# Reading side-chain swaps in a minibinder

The target is a gamma-glutamylcyclotransferase AIG2-like domain-containing protein from Chitinophagaceae.

Target sequence: MTNLMQPDIYRLFVYGSLRSGFHNSVYNYISRYFVFDGMGTVQGKLFDMGEYPAAIPCTEEYFIIGELYHIAQVEEFGWVMEQLDDYEGLLVEPGGIPLYRRELVNVLFKNTAVTSWMYWYNRPVTNEPRIESGDYVAYKMRIGK

Starting binder sequence: MKRRFELFLRDPDNRLSFFEFDLEGTLEEVAEIIEKLLEIVAPLLDPDATVSVEDNESGGREYKTLTVRGKDGSPLIRVAVREIN

Predicted complex (target, then binder):
Amino acid sequence: MTNLMQPDIYRLFVYGSLRSGFHNSVYNYISRYFVFDGMGTVQGKLFDMGEYPAAIPCTEEYFIIGELYHIAQVEEFGWVMEQLDDYEGLLVEPGGIPLYRRELVNVLFKNTAVTSWMYWYNRPVTNEPRIESGDYVAYKMRIGK
Amino acid sequence: MKRRFELFLRDPDNRLSFFEFDLEGTLEEVAEIIEKLLEIVAPLLDPDATVSVEDNESGGREYKTLTVRGKDGSPLIRVAVREIN
């Protein structure tokens, strides 16, 4: 009997505050370690939680627009992702519920599926508005944020 | 001889800052300095706050994580520091 490990995937798909369109200190951190590959989409619904987005997986034909990156130095991946996991609220108090969770997804990139890490929202979405375009950066620019 | 360090700081407002600096000393000595600074700051955030230090490793490289936790266990500040070349 063999326990199968997940393949080593060194890509990150970002759709929210980590995207280049925000030009913040977190993006400066991303660009230090990651190389931008281009735009892609992931099947899912996007919601406006006020201060951050909520991406929820779905089986319907809704898509989230984002940016695909790969790590420049693979040995750095664990270190970098731990800091991003903390920033994204995955490292919580005992008994707490993480704000986001990180999972492997298929990203539609240049008409092909590419496996990548992505942060999904990990708490309930109830009455928050859906971002119909799937594009958080465009959405925030339109509402003046 | 100075060694080079990389440090991440996540503050109570969830703002991420990073720094690179040179210091004569080991990672352990740098972590001790940071721990003492956090012990000064922690009571100002929460009188019942605690400071902890953890030893970690990633990619074959040691690093230290220092966390200030409030009364409810919430991580109010997190510092991660490692030596780089």

All structures and binding effects described here are computed predictions, not laboratory measurements.

## Design 1: V41I and R82P

Q: Suppose V41I and R82P enter the starting binder. What happens to binding?

A: It likely weakens sharply. Binder R82, on strand 5, forms a salt bridge with target E76 and rests against target W79, while helical V41 has no stable contact. The variant cannot be placed reliably. Proline may disrupt the strand, but neither swap is tested alone.

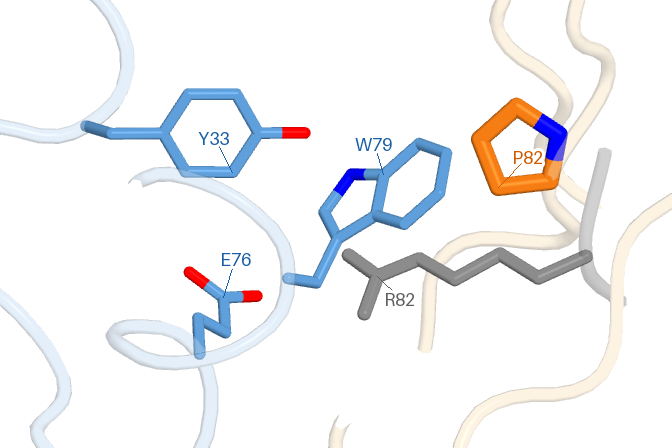
R82P near target Y33, E76 and W79, with the old side chain gray, the new orange and target residues blue. Dashes in these pictures mark polar contacts in a single prediction; the description keeps to bonds found in a majority of the models.

## Design 2: D72S and R82K

Q: Do D72S and R82K favour or disfavour binding?

A: They favour predicted binding, and this design becomes the baseline. Lysine keeps arginine's contacts with target E76 and W79. The loop swap D72S removes a negative charge near target E93, possibly easing repulsion. Binder S58 also gains hydrogen bonds to the target backbone at E75 and G78, so the cause is uncertain.

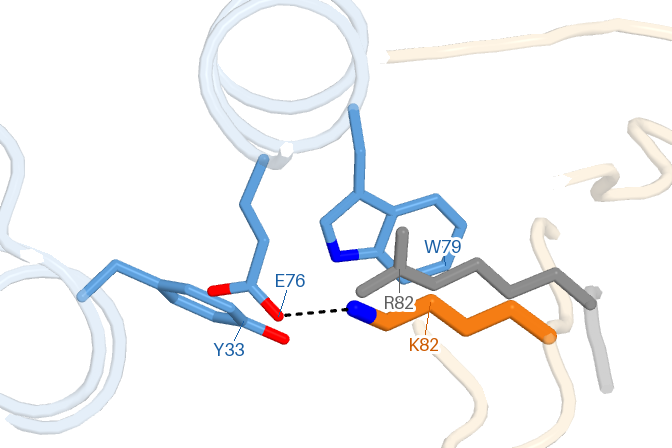
R82K beside target Y33, E76 and W79.

## Design 3: S58V, P75L and A80F

Q: Plainly, do S58V, P75L and A80F help or harm?

A: They harm modelled binding greatly. Valine on strand 3 lacks the hydroxyl that bonds to the target backbone. P75L gives up loop contacts with target L91 and V92. A80F, on strand 5, reaches beyond target W79 to Q83 and D86, perhaps crowding the interface. Any of these could contribute.

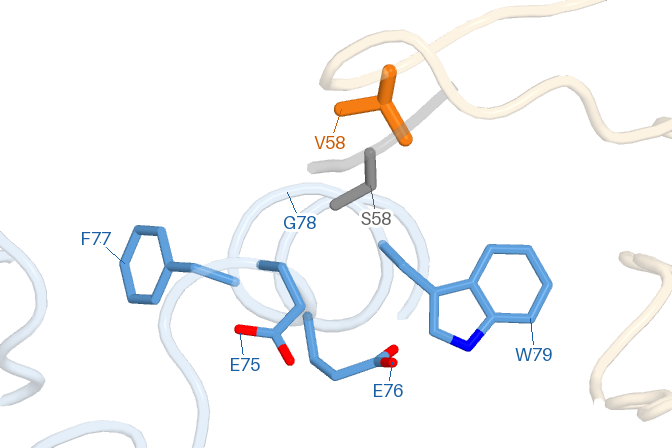
S58V with target residues E75 through W79.

## Design 4: R61K and R78W

Q: How does predicted affinity change with R61K and R78W?

A: It falls steeply, and no reliable complex emerges. Binder R61, on strand 4, only grazes the target, whereas R78, on strand 5, pairs with target E82 and lies against D86 and L91. Losing a positive charge at this acidic patch is the likelier cause, though it is not isolated.

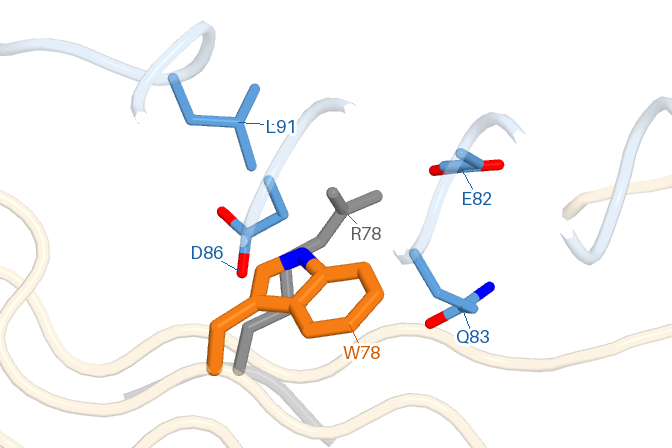
R78W with target E82, Q83, D86 and L91.

## Design 5: K82V

Q: Suppose the baseline receives K82V. What follows?

A: Binding probably becomes much weaker. Valine still touches target W79 but cannot form the salt bridge to E76, and binder S58 loses its bonds to target E75 and G78. This single swap suggests that the position needs a long, positive side chain.

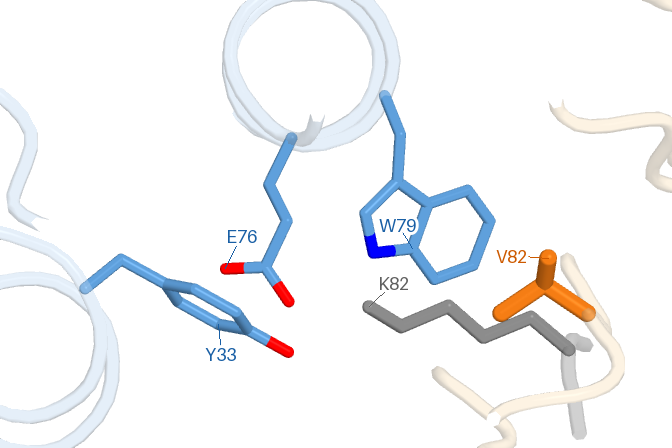
K82V near target Y33, E76 and W79.

## Design 6: E6S and R69N

Q: Is binding favoured or disfavoured by E6S and R69N?

A: It is disfavoured in the prediction. Binder E6, on strand 1, makes a salt bridge with target R32 and a hydrogen bond with Y33; short, neutral serine keeps neither. R69N, on strand 4, loses only faint contacts with target L91 and V92, making E6S the stronger suspect.

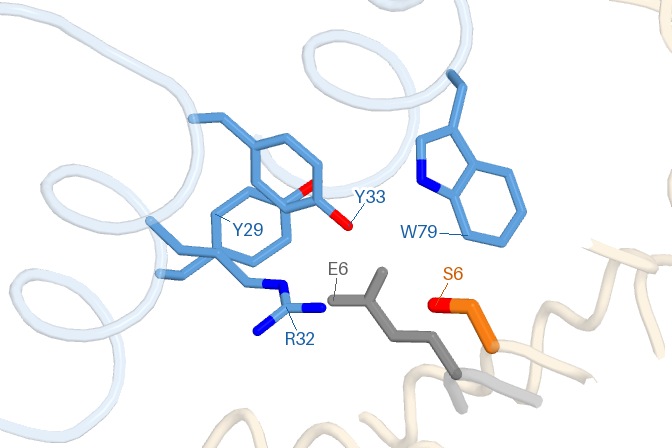
E6S among target Y29, R32, Y33 and W79.

## Design 7: E20Y and S58Y

Q: Do E20Y and S58Y help or harm?

A: They harm predicted binding. On strand 2, E20Y trades a salt bridge with target R32 for a hydrogen bond and packing. S58Y spreads across target E75 through G78 but gives up serine's bonds to the backbone. The added aromatic surface may not repay those polar losses.

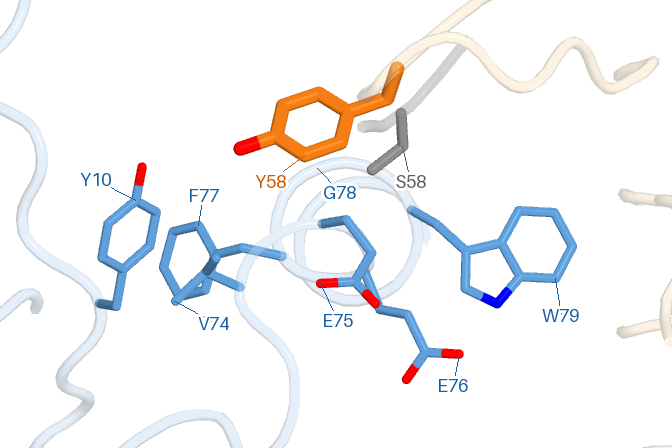
S58Y with target Y10 and V74 through W79.

## Design 8: E20T

Q: What does E20T do to predicted affinity?

A: It holds about steady, and the baseline stays. Threonine loses the salt bridge and only brushes target R32. That pairing seems dispensable, perhaps because binder E6 also engages the same arginine.

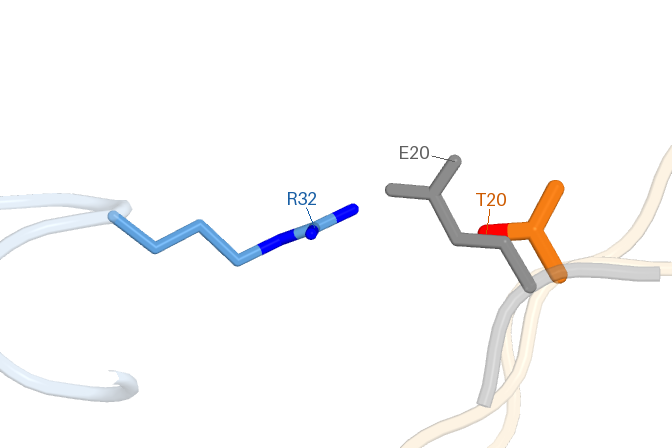
E20T beside target R32.

## Design 9: F18L, E20D and R78V

Q: Suppose F18L, E20D and R78V arrive together. How does binding respond?

A: It likely drops a long way. On strand 2, binder L18 still touches target R32 and D20 keeps the salt bridge. Binder V78 retains contact with target D86 but loses E82 and L91. Suspicion again falls on removing the arginine, although losing the F18 ring may also matter.

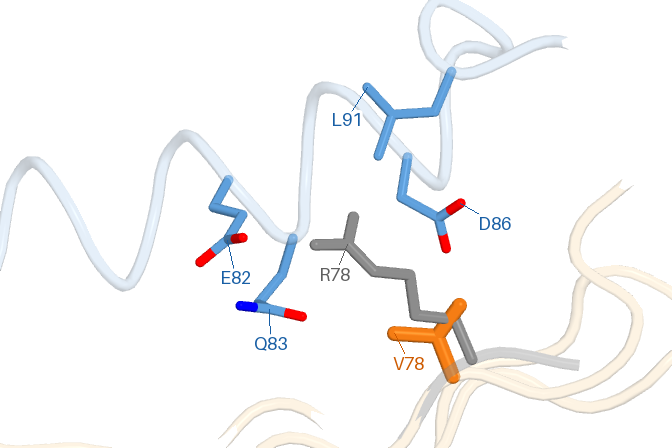
R78V with target E82, Q83, D86 and L91.

## Design 10: L16I

Q: Does L16I favour or disfavour binding?

A: It favours computed binding and joins the baseline. Leucine, on strand 2, leans on target Y87; isoleucine meets S25 and V26 as well. Branching nearer the backbone may fit this spot better at the same size. Meanwhile, binder R78 regains a hydrogen bond to target Q83 and loses contact with L91.

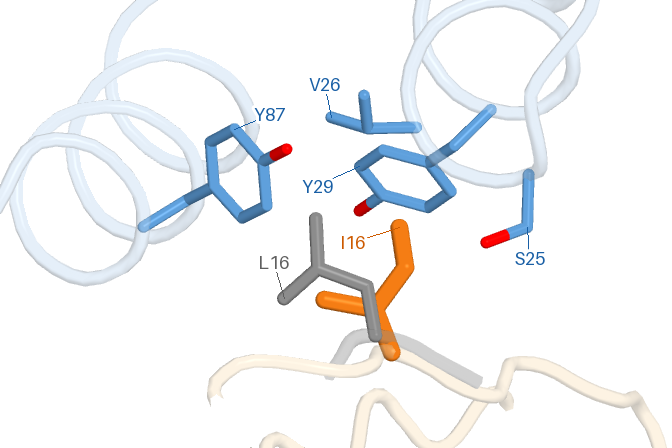
L16I among target S25, V26, Y29 and Y87.

## Design 11: E20D, Y63H and L66V

Q: Put simply, do E20D, Y63H and L66V help or harm?

A: They help predicted binding, and all are carried forward. Binder D20 keeps the bridge to target R32. On strand 4, H63 preserves tyrosine's packing against target W79 and E82 and its hydrogen bond to E82, while position 66 stays out of steady contact. Binder E6 gains packing against target Y33, but such similar contacts hardly explain the gain.

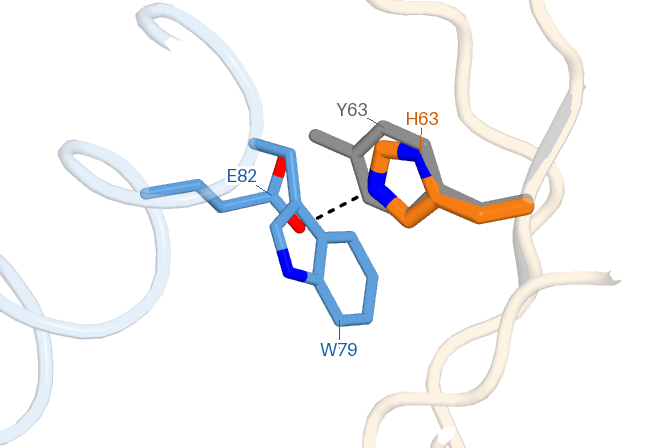
Y63H against target W79 and E82.

## Design 12: S74R

Q: How does predicted affinity respond to S74R?

A: It barely moves, so serine stays. Where this loop residue only skims target E93, arginine forms a salt bridge, but it also approaches target R123. Attraction and repulsion may cancel.

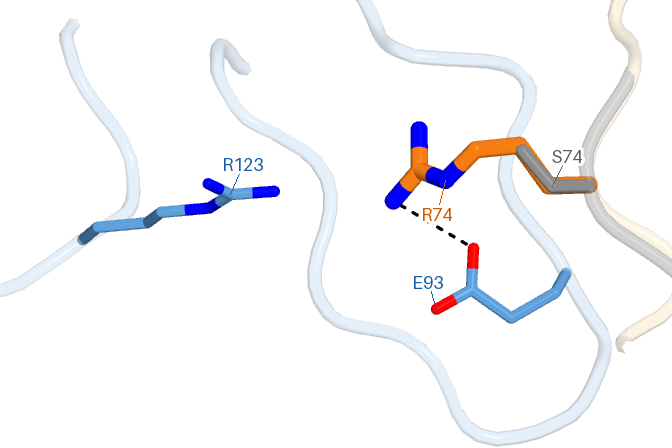
S74R near target E93 and R123.

## Design 13: K82R

Q: Suppose K82R restores the starting residue. What happens to binding?

A: Probably very little, and lysine remains. Arginine keeps the contacts with target E76 and W79, though it lacks the hydrogen bond that lysine now makes to Y33. Either long, positive side chain appears to serve.

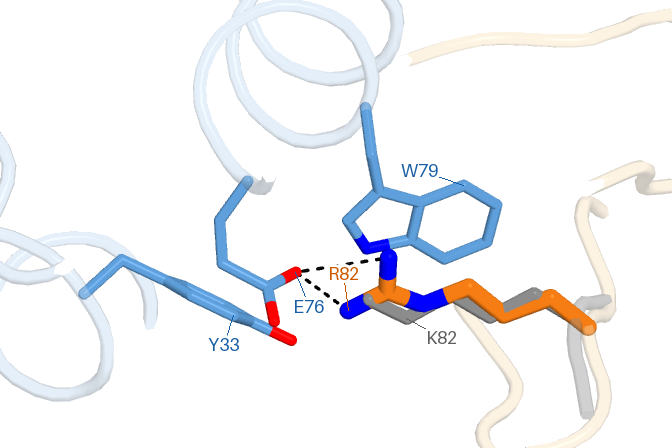
K82R with target Y33, E76 and W79.

## Design 14: S58L

Q: Is S58L favourable or unfavourable for binding?

A: Neither, by prediction, and it is not kept. Leucine loses the hydrogen bond to the backbone of target W79, still touches G78 and reaches E82. Binder R61 gains a salt bridge with target E76. These gains may compensate, so serine's hydroxyl does not look essential.

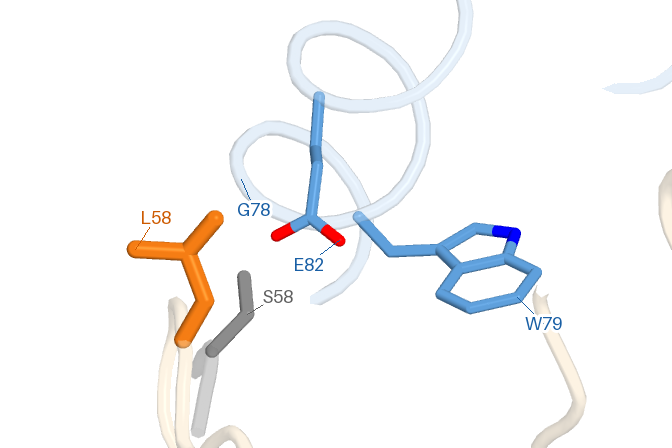
S58L near target G78, W79 and E82.

## Design 15: V81A

Q: Does V81A help or harm?

A: Neither, really: modelled binding is similar, and the baseline stands. Both side chains on strand 5 make only glancing contact with target W79, so trimming here presumably costs the interface little.

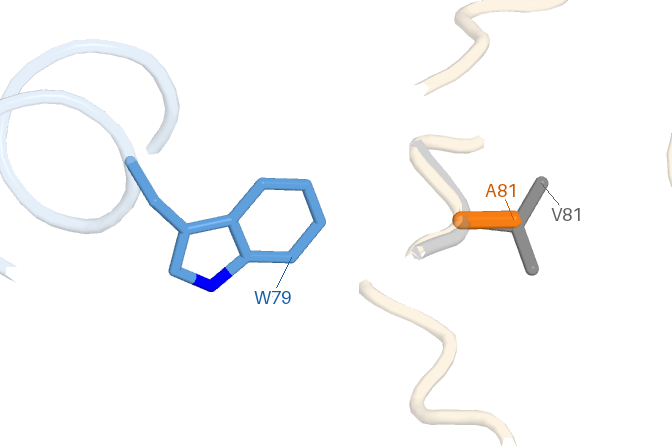
V81A near target W79.

## Design 16: N56G, H63K and K82P

Q: Where does predicted affinity go with N56G, H63K and K82P?

A: Far down, with no trustworthy arrangement to inspect. Binder N56, on strand 3, is marginal to the interface, but H63 and K82 both lie against target W79 and bond to target E82 and E76, respectively. Proline removes a charge and a backbone hydrogen-bond donor, and glycine may loosen the sheet. Their shares cannot be separated from that of H63K.

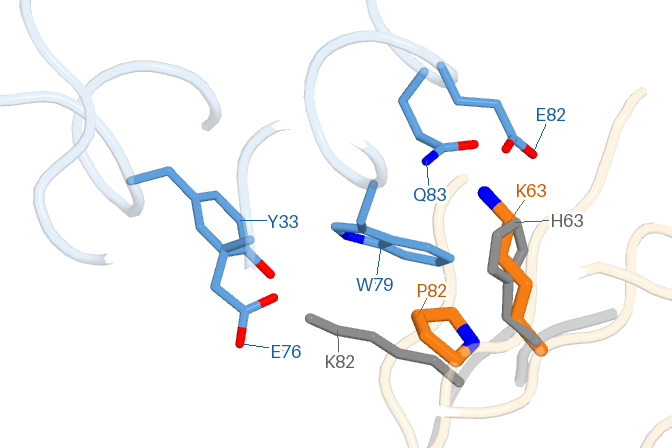
H63K and K82P laid onto the earlier design's pose, with target Y33, E76, W79, E82 and Q83.

## Design 17: F8L and H63V

Q: Suppose F8L and H63V are introduced. How does binding fare?

A: It likely weakens greatly. On strand 1, F8L keeps contact with target Y29 but loses Q83. H63V keeps target W79 but loses its packing and hydrogen bond with E82. Binder E6 and I16 also lose target W79 and Y87, respectively, and new hydrogen bonds from binder R10 and I16 apparently cannot replace what the rings provide.

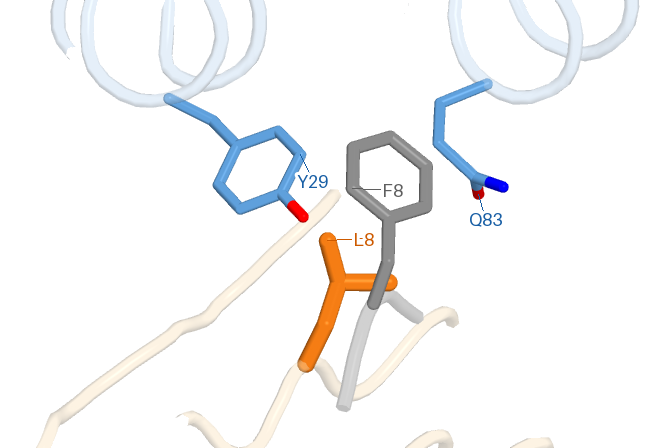
F8L with target Y29 and Q83.

## What this target wants

Design 11 is the overall best, carrying L16I, E20D, Y63H, L66V, D72S and R82K. It is predicted to bind far better than the start, with a confidently modelled interface.

Final binder sequence: MKRRFELFLRDPDNRISFFDFDLEGTLEEVAEIIEKLLEIVAPLLDPDATVSVEDNESGGREHKTVTVRGKSGSPLIRVAVKEIN

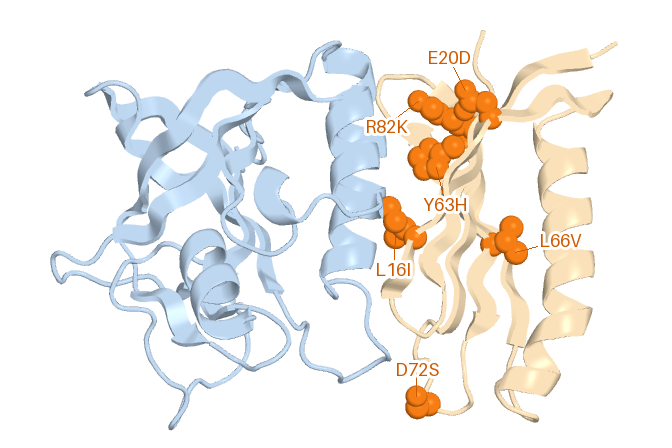
The final complex, target pale blue and binder pale orange, with side chains that differ from the start as orange spheres.

The predictions favour a sheet whose charges complement the target's helices: lysine or arginine at binder position 82 for target E76, arginine at 78 for target E82 and D86, and glutamate at 6 for target R32 and Y33. For packing, they favour isoleucine at binder position 16, phenylalanine at 8, a hydrogen-bonding ring at 63, and perhaps alanine at 80 and proline at 75. Of these preferences, only those at 16 and 82 rest on single swaps.

Binder positions 20, 58, 74 and 81 each tolerate a swap with little predicted change. The predictions argue against proline or valine at binder position 82 and, less directly, against hydrophobic replacements for R78 or removing the rings at 8 and 63 together.